# Two binder helices on a DUF1836 domain

## The surface under the binder

The patch covered here was a mixed one. Valines, a phenylalanine and a methionine offered greasy contact, while lysines, arginines and acidic residues among them offered charge. It belonged to a DUF1836 domain-containing protein from Eubacteriales, and the binder was an 83-residue minibinder that met it with two helices. Every structure and every effect on binding described here was computed from models, and none has been tested by experiment.

Target sequence: MILRIEDPMVPGTKLRKADVDNATGKEFLRKVFFVSDGVMLTQIREVSGIDGSTLQNWTQRGWVANAKLRKYNIDQVAHILIINMLRSCMQLDRIAFLVRYINGSVVDRSDDIIPDADLYDYICRTIEKLNHAEIADEGKLRAIIREVTADYEEKIEGATLRLHNALEIIVLAYCAAQIRRVSGELVDRLMQENPDVIDLA

Starting binder sequence: SAMAREHDRLMMSIFKLMYLLGFAAERNGTPQEQADVKALGRDYFARAERAQAKLDAGELTEDDLAELRRMEAHLRRALRRMQ

The two are predicted to dock like this:
Amino acid sequence: MILRIEDPMVPGTKLRKADVDNATGKEFLRKVFFVSDGVMLTQIREVSGIDGSTLQNWTQRGWVANAKLRKYNIDQVAHILIINMLRSCMQLDRIAFLVRYINGSVVDRSDDIIPDADLYDYICRTIEKLNHAEIADEGKLRAIIREVTADYEEKIEGATLRLHNALEIIVLAYCAAQIRRVSGELVDRLMQENPDVIDLA
Amino acid sequence: SAMAREHDRLMMSIFKLMYLLGFAAERNGTPQEQADVKALGRDYFARAERAQAKLDAGELTEDDLAELRRMEAHLRRALRRMQ
Repeated sequence: MILRIEDPMVPGTKLRKADVDNATGKEFLRKVFFVSDGVMLTQIREVSGIDGSTLQNWTQRGWVANAKLRKYNIDQVAHILIINMLRSCMQLDRIAFLVRYINGSVVDRSDDIIPDADLYDYICRTIEKLNHAEIADEGKLRAIIREVTADYEEKIEGATLRLHNALEIIVLAYCAAQIRRVSGELVDRLMQENPDVIDLA
Repeated sequence: SAMAREHDRLMMSIFKLMYLLGFAAERNGTPQEQADVKALGRDYFARAERAQAKLDAGELTEDDLAELRRMEAHLRRALRRMQ
């Protein structure tokens, strides 16, 4: 069951949708790039909450490409946000598998099945439709994915199936992360309201 | 420290306001207003980056914070006019 999320974040970021004119997906990315001809590390940190040592570690492990001239392009930002979406609920080796399952090497984009900004947009559009659904079962998620990706043109045999499989996994991981976050916030509230409970032991 | 906490608050505020101003300019702005906002973004993000470098080096001053506060105030006014 999908919890009703008050004040949702732009997926993969620490920005509330309300604080950014309810922009999400590729619309959000495009508007960010309206005021910036490339995104610097400091901007990534402020948008995503990822600290510099974590991003450096991902770069060293080959999960994220190095910034060109100290700036990230729209697809690189999207790639980083997708990883950030998953890391709270998925082990890094599984995230590495998914990244390679979708598009292979971060430095050799010649056999990519989808630009990362378009993938991020499909993820965000799927999340939006799922959040407005009365019923959020596995069949509904797969139907939404088919609807959202209806304009996708398969260039490599099997690419559509790979995209659909990845989207299902990513969206389910996002939902799990949101449920975990909500439960954690409820505990935090109770701890603030009941500071003496720890002393009952 | 208090200076570092204020710097971090100002950085987050400036970045959010800059993105909101960009959203508003794309939606409501004339071509000249859009060009002006893009130029402002290049300038303000560069200034913010330099302030962060000073903080990391332990060289951030109250004058640097005063500049960040002026940037925040300017962005708030610009956003109100663009909306």

In the starting model, helix 1 of the binder laid F15 against the target's T42, Q43 and E46, Y19 against V32, V35 and V47, and F23 against V20 and K31. Its E26 and R27 formed salt bridges, E26 with R30 and K31, R27 with D21. From helix 2, F45 covered V35, S36 and Q43, while E49 touched M40 and hydrogen-bonded to T42. Each variant below was compared with the incumbent, the best design so far.

## Around T42 and R45

The first variant carried K38R and Q52Y, both in helix 2. The calculation saw essentially no change, and the start remained the incumbent. K38 had rested against the target's F34, and R38 did the same with the same positive charge. Q52 had only grazed T42 and R45, whereas Y52 lay against T42 and E46 and hydrogen-bonded to E46. Why those added contacts brought no predicted gain, the model did not show.

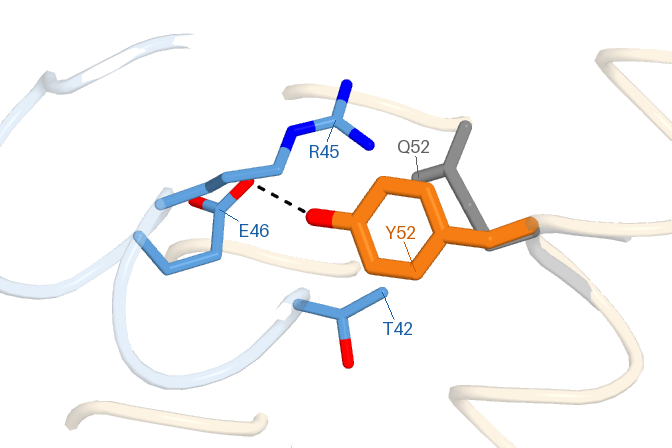
Close-up of Q52Y, with the old side chain in gray, the new one in orange and the target's T42, R45 and E46 in blue. Each close-up shows one of several predicted models, with close polar atoms joined by dashes; the text follows the consensus of the predictions, so the two can differ.

The next variant combined M12N in helix 1 with Q52D in helix 2. It was strongly favored by the calculation and became the incumbent, so both mutations were carried forward. M12 had sat against the target's K14, while N12 only skimmed T42 and E46. D52 reached M40 and formed a salt bridge with R70, and its backbone hydrogen-bonded to R70 as well. The binder also shifted: D8 gained a salt bridge with R45, F15 gained M40 but lost E46, K16 traded its salt bridge with D19 for contact with E46, and Y19 left V35. A negative charge facing R70 probably contributed, but with two mutations and a new pose, neither can be credited alone.

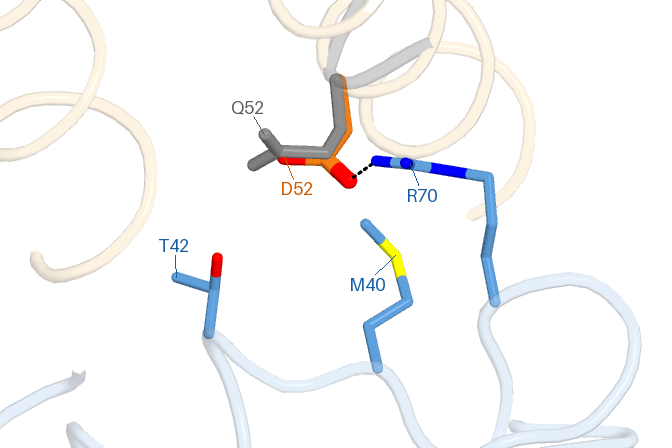
Close-up of Q52D, with the old binder laid onto the new pose and the target's M40, T42 and R70 drawn.

## The face of helix 1

G22F, in helix 1, came together with A53E, in helix 2. This variant was expected to reduce affinity, and the incumbent stayed. G22 had no steady contact with the target; F22 lay against K31 and F34. At position 53, alanine and glutamate alike only brushed R70. On contacts alone the variant looked no poorer than its parent, so the predicted loss went unexplained.

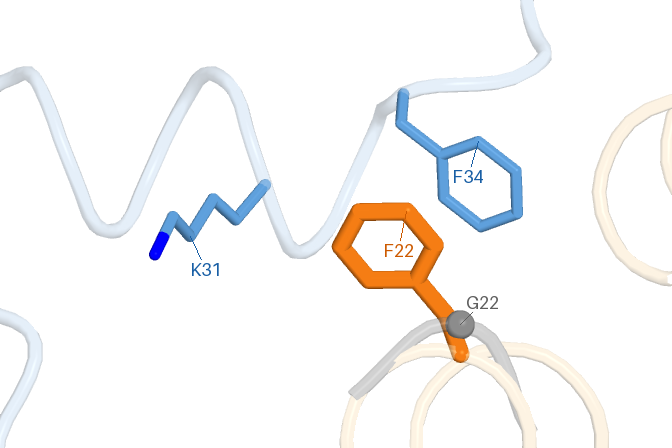
Close-up of G22F, with the target's K31 and F34 drawn.

D8S and L20R both changed helix 1. The predicted effect was strongly negative, and neither was kept. D8 had formed a salt bridge with the target's R45, and S8 made no steady contact at all. L20 had grazed D19, and R20 rested against it. The pose moved too: F15 exchanged M40 for E46, K16 lost E46, F23 lost V32, and Y19 picked up V35 and V47. Serine has no charge to offer R45, which may explain part of the loss; the share due to L20R is unknown.

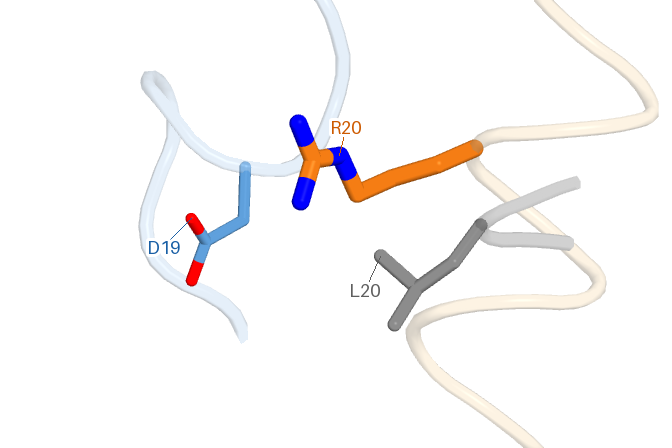
Close-up of L20R, with the target's D19 drawn.

M11Y and N12F put two aromatic rings side by side in helix 1. The modelled interaction became much weaker, and the incumbent held. Locally, contacts grew: Y11 kept M11's hold on the target's T42, added a hydrogen bond to it and reached E46, while F12 met L15 and E46 where N12 had hardly touched T42 and E46. But the binder shifted. D8 lost its salt bridge with R45, and F15 lost both M40 and T42, against gains for K16 at D19 and Y19 at V35. Perhaps the added bulk forced the helix into a poorer position.

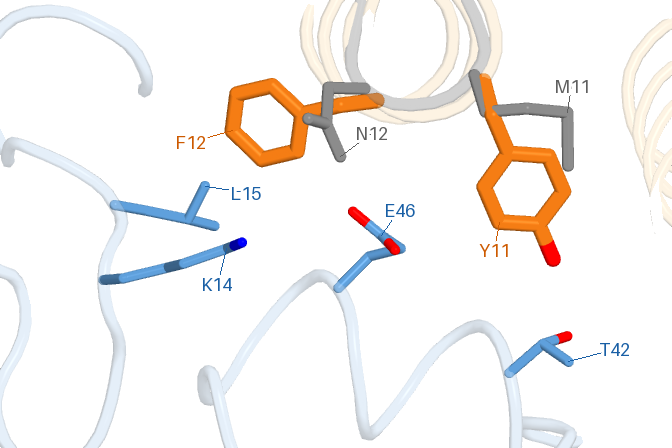
Close-up of M11Y and N12F, with the old binder laid onto the new pose and the target's K14, L15, T42 and E46 drawn.

## Helix 2 beside R70 and K71

E49Q and D56T, both in helix 2, made the next variant. A large loss was predicted, and the incumbent stayed. E49 had touched the target's M40 and formed a salt bridge with K71; the side chain of Q49 instead hydrogen-bonded to the backbone of L69. D56 had formed a salt bridge with R70, and T56 kept only a hydrogen bond to it. The salt bridge between D8 and R45 disappeared as well, while M11 gained M40 and E26 gained contact with K31. Two negative charges had been removed beside two basic residues, a likely reason for the drop, though the variant did not separate them.

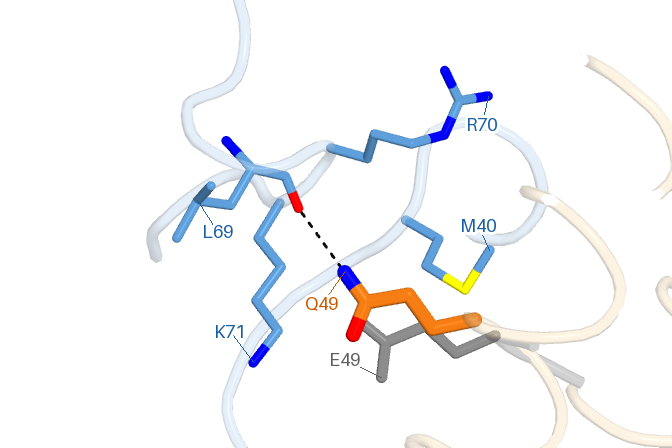
Close-up of E49Q, with the target's M40, L69, R70 and K71 drawn.

## The two phenylalanines, F15 and F45

D8S returned, this time with F15Y, also in helix 1. The calculation strongly disfavored the pair, and the incumbent was unchanged. S8 again left the target's R45 without its salt bridge. Y15 held T42 and Q43 and gained E46, but gave up M40. In the shifted pose Y19 found V35, V47 and a hydrogen bond to Q43, yet lost L15; K16 lost E46 and F23 lost D21. The missing charge at position 8 is again a plausible contributor, without being isolated.

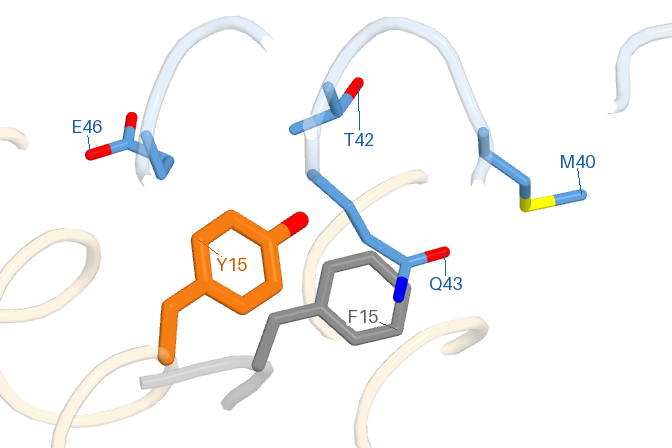
Close-up of F15Y, with the target's M40, T42, Q43 and E46 drawn.

F15N in helix 1 and F45L in helix 2 trimmed both rings at once. Affinity was expected to fall sharply, and neither mutation was adopted. N15 hydrogen-bonded to the target's T42, at its side chain and its backbone, and touched Q43 and E46, but no longer reached M40. L45 kept V35, M40 and Q43 and lost K71. D52 also came away from M40. Both replacements were smaller, and asparagine is polar, so lost nonpolar cover is a reasonable inference.

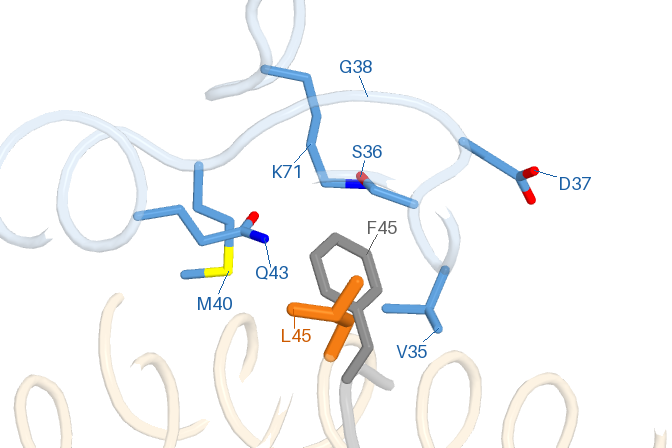
Close-up of F45L, with the target's V35, S36, D37, G38, M40, Q43 and K71 drawn.

F45I was then paired with A53G, both in helix 2. The predicted effect was again strongly negative, and the incumbent remained. I45 held the target's M40 and Q43 but let go of V35 and K71. A53 had just brushed R70, and G53 did not touch the target steadily. Further off, D8 lost its salt bridge with R45, K16 lost E46 and F23 lost D21. Isoleucine is nonpolar but smaller than phenylalanine, which may be why it covered less.

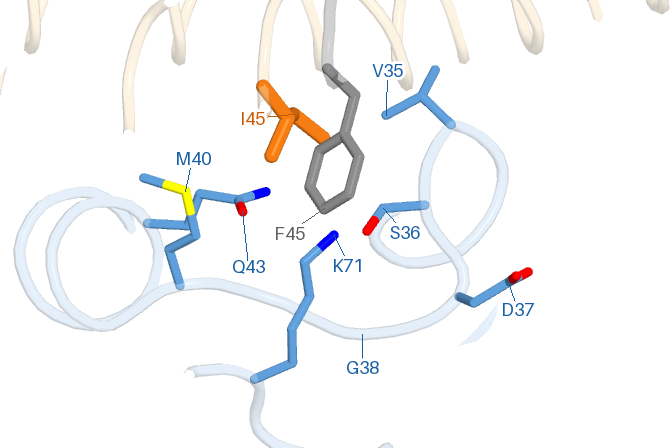
Close-up of F45I, with the target's V35, S36, D37, G38, M40, Q43 and K71 drawn.

## Helix 1 against K31 and E46

K16H and E26D both lay in helix 1. The modelled interaction weakened greatly, and the incumbent stood. Yet the direct contacts looked sound: H16 kept K16's contact with the target's E46 and added a hydrogen bond, and D26 kept E26's salt bridge with K31. Elsewhere Y19 gained V47 and a hydrogen bond to Q43 but lost L15, the binder's R42 met V35, F23 lost V32, and D52 lost M40. Those scattered changes do not clearly account for so large a predicted loss.

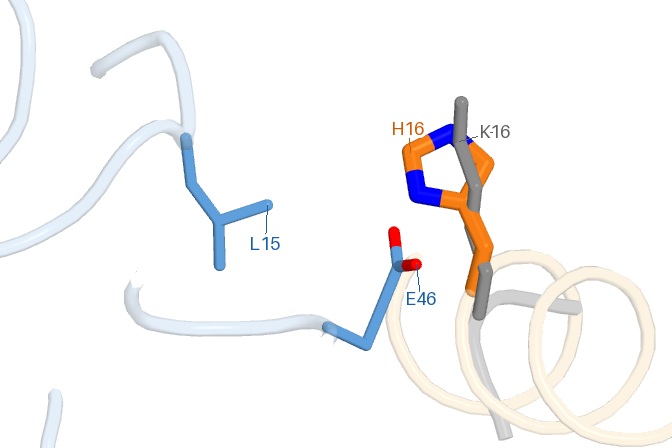
Close-up of K16H, with the target's L15 and E46 drawn.

F15Y came back with F23K, again in helix 1. This variant was strongly disfavored by the calculation, and the incumbent stayed. The model could not settle on a trustworthy placement, so there were no new contacts to compare. In the incumbent, F23 had nestled among the target's V20, D21, A23, K31 and V32. Lysine would bring a positive charge to a partly greasy site that already holds K31, a probable difficulty, though F15Y was present too.

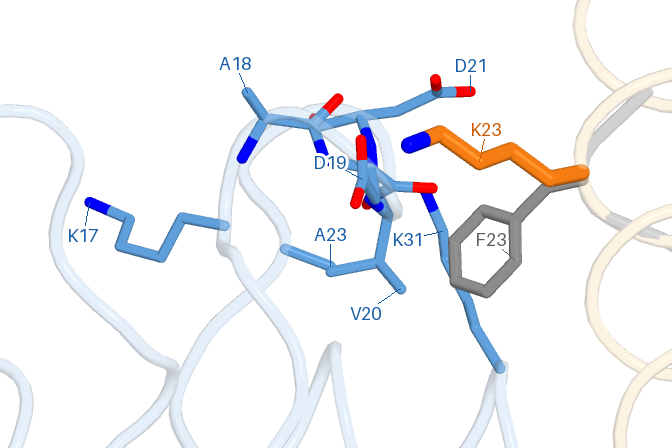
Close-up of F23K, with the variant laid onto the earlier design's pose and the target's K17, A18, D19, V20, D21, A23 and K31 drawn.

F15Y appeared once more, now with G22H. A loss was predicted, and the incumbent was retained. Y15 kept the target's T42 and Q43 and gained E46, but again lost M40. H22 found F34, where G22 had made no steady contact. Y19 gained F34 and hydrogen bonds to Q43 and to the backbone of V32 while losing L15, and F23 lost D21 and A23. Tyrosine is more polar than phenylalanine, which may suit the M40 side less well, but H22 came with it.

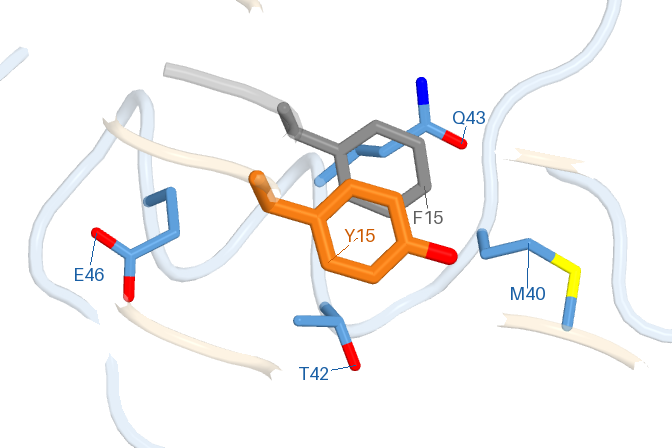
Close-up of F15Y, with the target's M40, T42, Q43 and E46 drawn.

F23M in helix 1 and F45W in helix 2 followed. The calculation found no meaningful difference, so the incumbent was kept. M23 still met the target's D21 and K31 but lost V20, A23 and V32. W45 rested against T42 and Q43 in place of V35, M40 and K71. As the pose shifted, D8 lost R45, F15 swapped M40 and T42 for L15 and E46, and the backbone of N12 hydrogen-bonded to E46. Both new side chains were still large and mostly nonpolar, which may have helped the binder find a comparable fit.

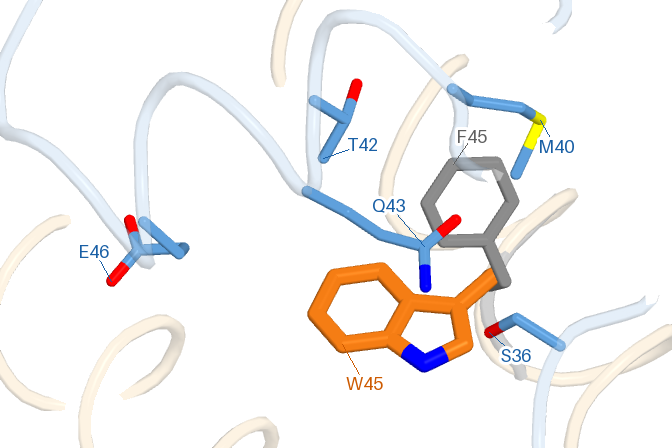
Close-up of F45W, with the old binder laid onto the new pose and the target's S36, M40, T42, Q43 and E46 drawn.

## From V35 across to E46

G41L and R42V were neighbors in helix 2. The predicted effect was neutral, and the incumbent stayed. L41 skimmed the target's V35 just as G41 had. R42 had made no steady contact, and V42 merely grazed V35. These positions probably touched too little of the target to matter much.

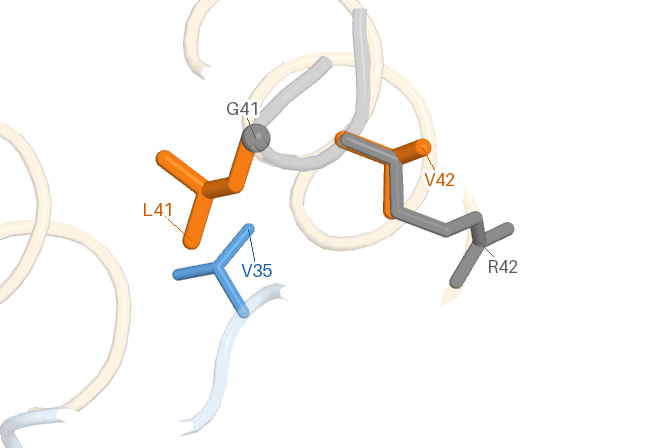
Close-up of G41L and R42V, with the target's V35 drawn.

Y19R was joined by G22F, both in helix 1. The variant was expected to enhance affinity and became the incumbent, carrying both mutations forward. Y19 had rested against the target's L15 and V32 and hydrogen-bonded to E46; R19 kept the two packing contacts and formed a salt bridge with E46. F22 made no steady contact this time, and F23 lost A23. Arginine's positive charge opposite E46 is the likeliest reason, though G22F was not tested alone, and it had also been part of a disfavored variant with A53E.

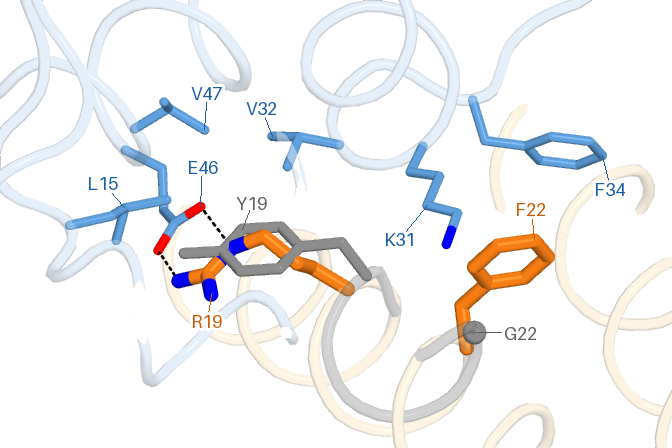
Close-up of Y19R and G22F, with the target's L15, K31, V32, F34, E46 and V47 drawn.

## Helix 2 from S36 to K71

F45E and E49D both changed helix 2. The calculation disfavored the variant, and the incumbent held. F45 had covered the target's V35, M40 and K71; E45 offered only a hydrogen bond to S36. D49 still touched M40 and K71, but its salt bridge moved from K71 to R70. F22 gained K31 and D52 gained packing with R70, while D56 lost it. Swapping a broad nonpolar ring for a charged chain probably cost more than the rest returned.

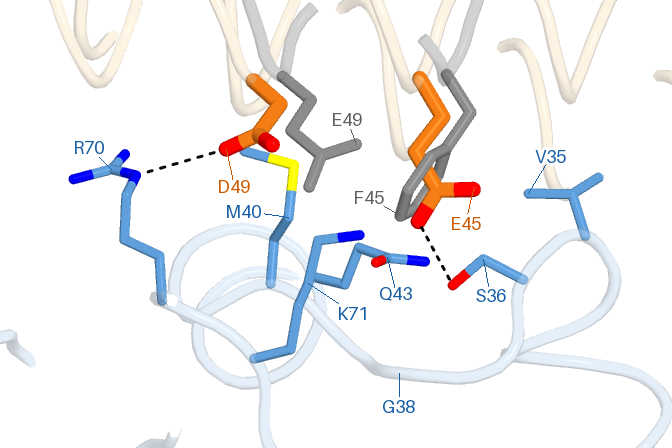
Close-up of F45E and E49D, with the target's V35, S36, G38, M40, Q43, R70 and K71 drawn.

E49D was tried again, now with H7F in helix 1. A gain was predicted; the variant became the incumbent and both mutations were kept. Neither H7 nor F7 touched the target steadily. E49 had contacted M40 and K71, with a salt bridge to K71; D49 gave up that packing but formed salt bridges with both R70 and K71. F22 now lay against K31, and K38 against F34. Pairing one acid with two basic residues may explain the gain, although H7F was never separated from it.

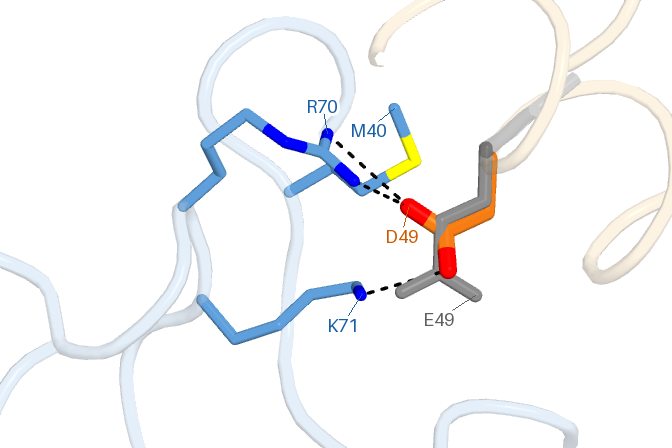
Close-up of E49D, with the target's M40, R70 and K71 drawn.

F45I returned with D56N, both in helix 2. The modelled interaction got weaker, and the incumbent was not replaced. F45 had spread over the target's V35, S36, M40, Q43 and K71, whereas I45 met only F34. D56 had rested against R70, and N56 barely reached it. The smaller side chain and the lost negative charge both point the same way, with no means of dividing the blame.

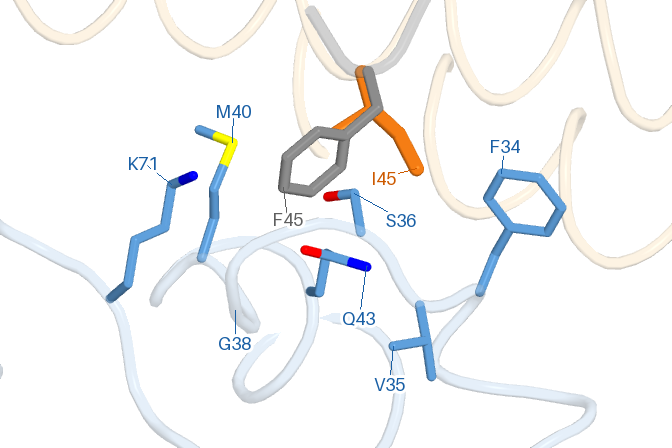
Close-up of F45I, with the target's F34, V35, S36, G38, M40, Q43 and K71 drawn.

That left the variant with H7F and E49D as the overall best. Relative to the start it carried H7F, M12N, Y19R, G22F, E49D and Q52D, with a large predicted gain in binding.

Final binder sequence: SAMAREFDRLMNSIFKLMRLLFFAAERNGTPQEQADVKALGRDYFARADRADAKLDAGELTEDDLAELRRMEAHLRRALRRMQ

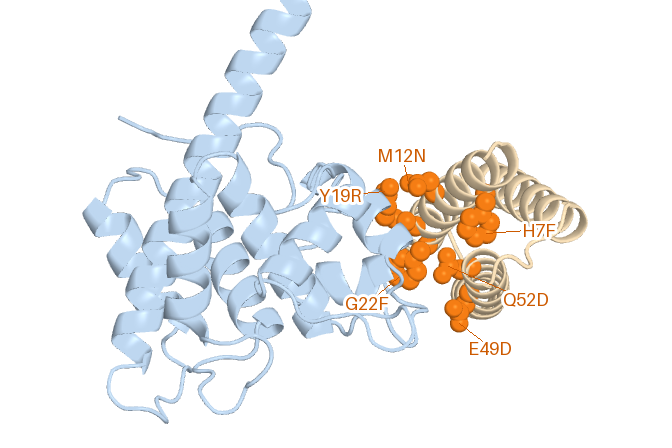
The whole final complex, with the target in pale blue, the binder in pale orange and the side chains that differ from the start as orange spheres.

## What this target wants from a binder

The predictions favored large nonpolar side chains at the center. F45 spanned V35, S36, M40, Q43 and K71, and none of leucine, isoleucine, tryptophan or glutamate improved on it, though each came with a partner. F15 reached M40, T42 and Q43; tyrosine and asparagine appeared only in disfavored variants. F23 filled the site around V20, D21, K31 and V32, where methionine, alongside F45W, was tolerated and lysine, alongside F15Y, was not.

Around that center, charge mattered. The basic pair R70 and K71 appeared to want acids from helix 2: D49, D52 and D56 in the final model. Neutral replacements at positions 49 and 56 occurred only in disfavored variants. E46 was well matched by R19, and R45 by D8. Both variants with D8S were strongly disfavored, yet the D8 salt bridge also vanished in the F23M and F45W variant at no predicted cost, so it may not be essential.

What the predictions advise against is trimming or charging the phenylalanine sites, neutralizing the acids near R70 and K71, and crowding positions 11 and 12 with rings. Extra contacts alone were a poor guide, as Q52Y showed. The separate effects of H7F, M12N and G22F remain open, since each was favored only in company.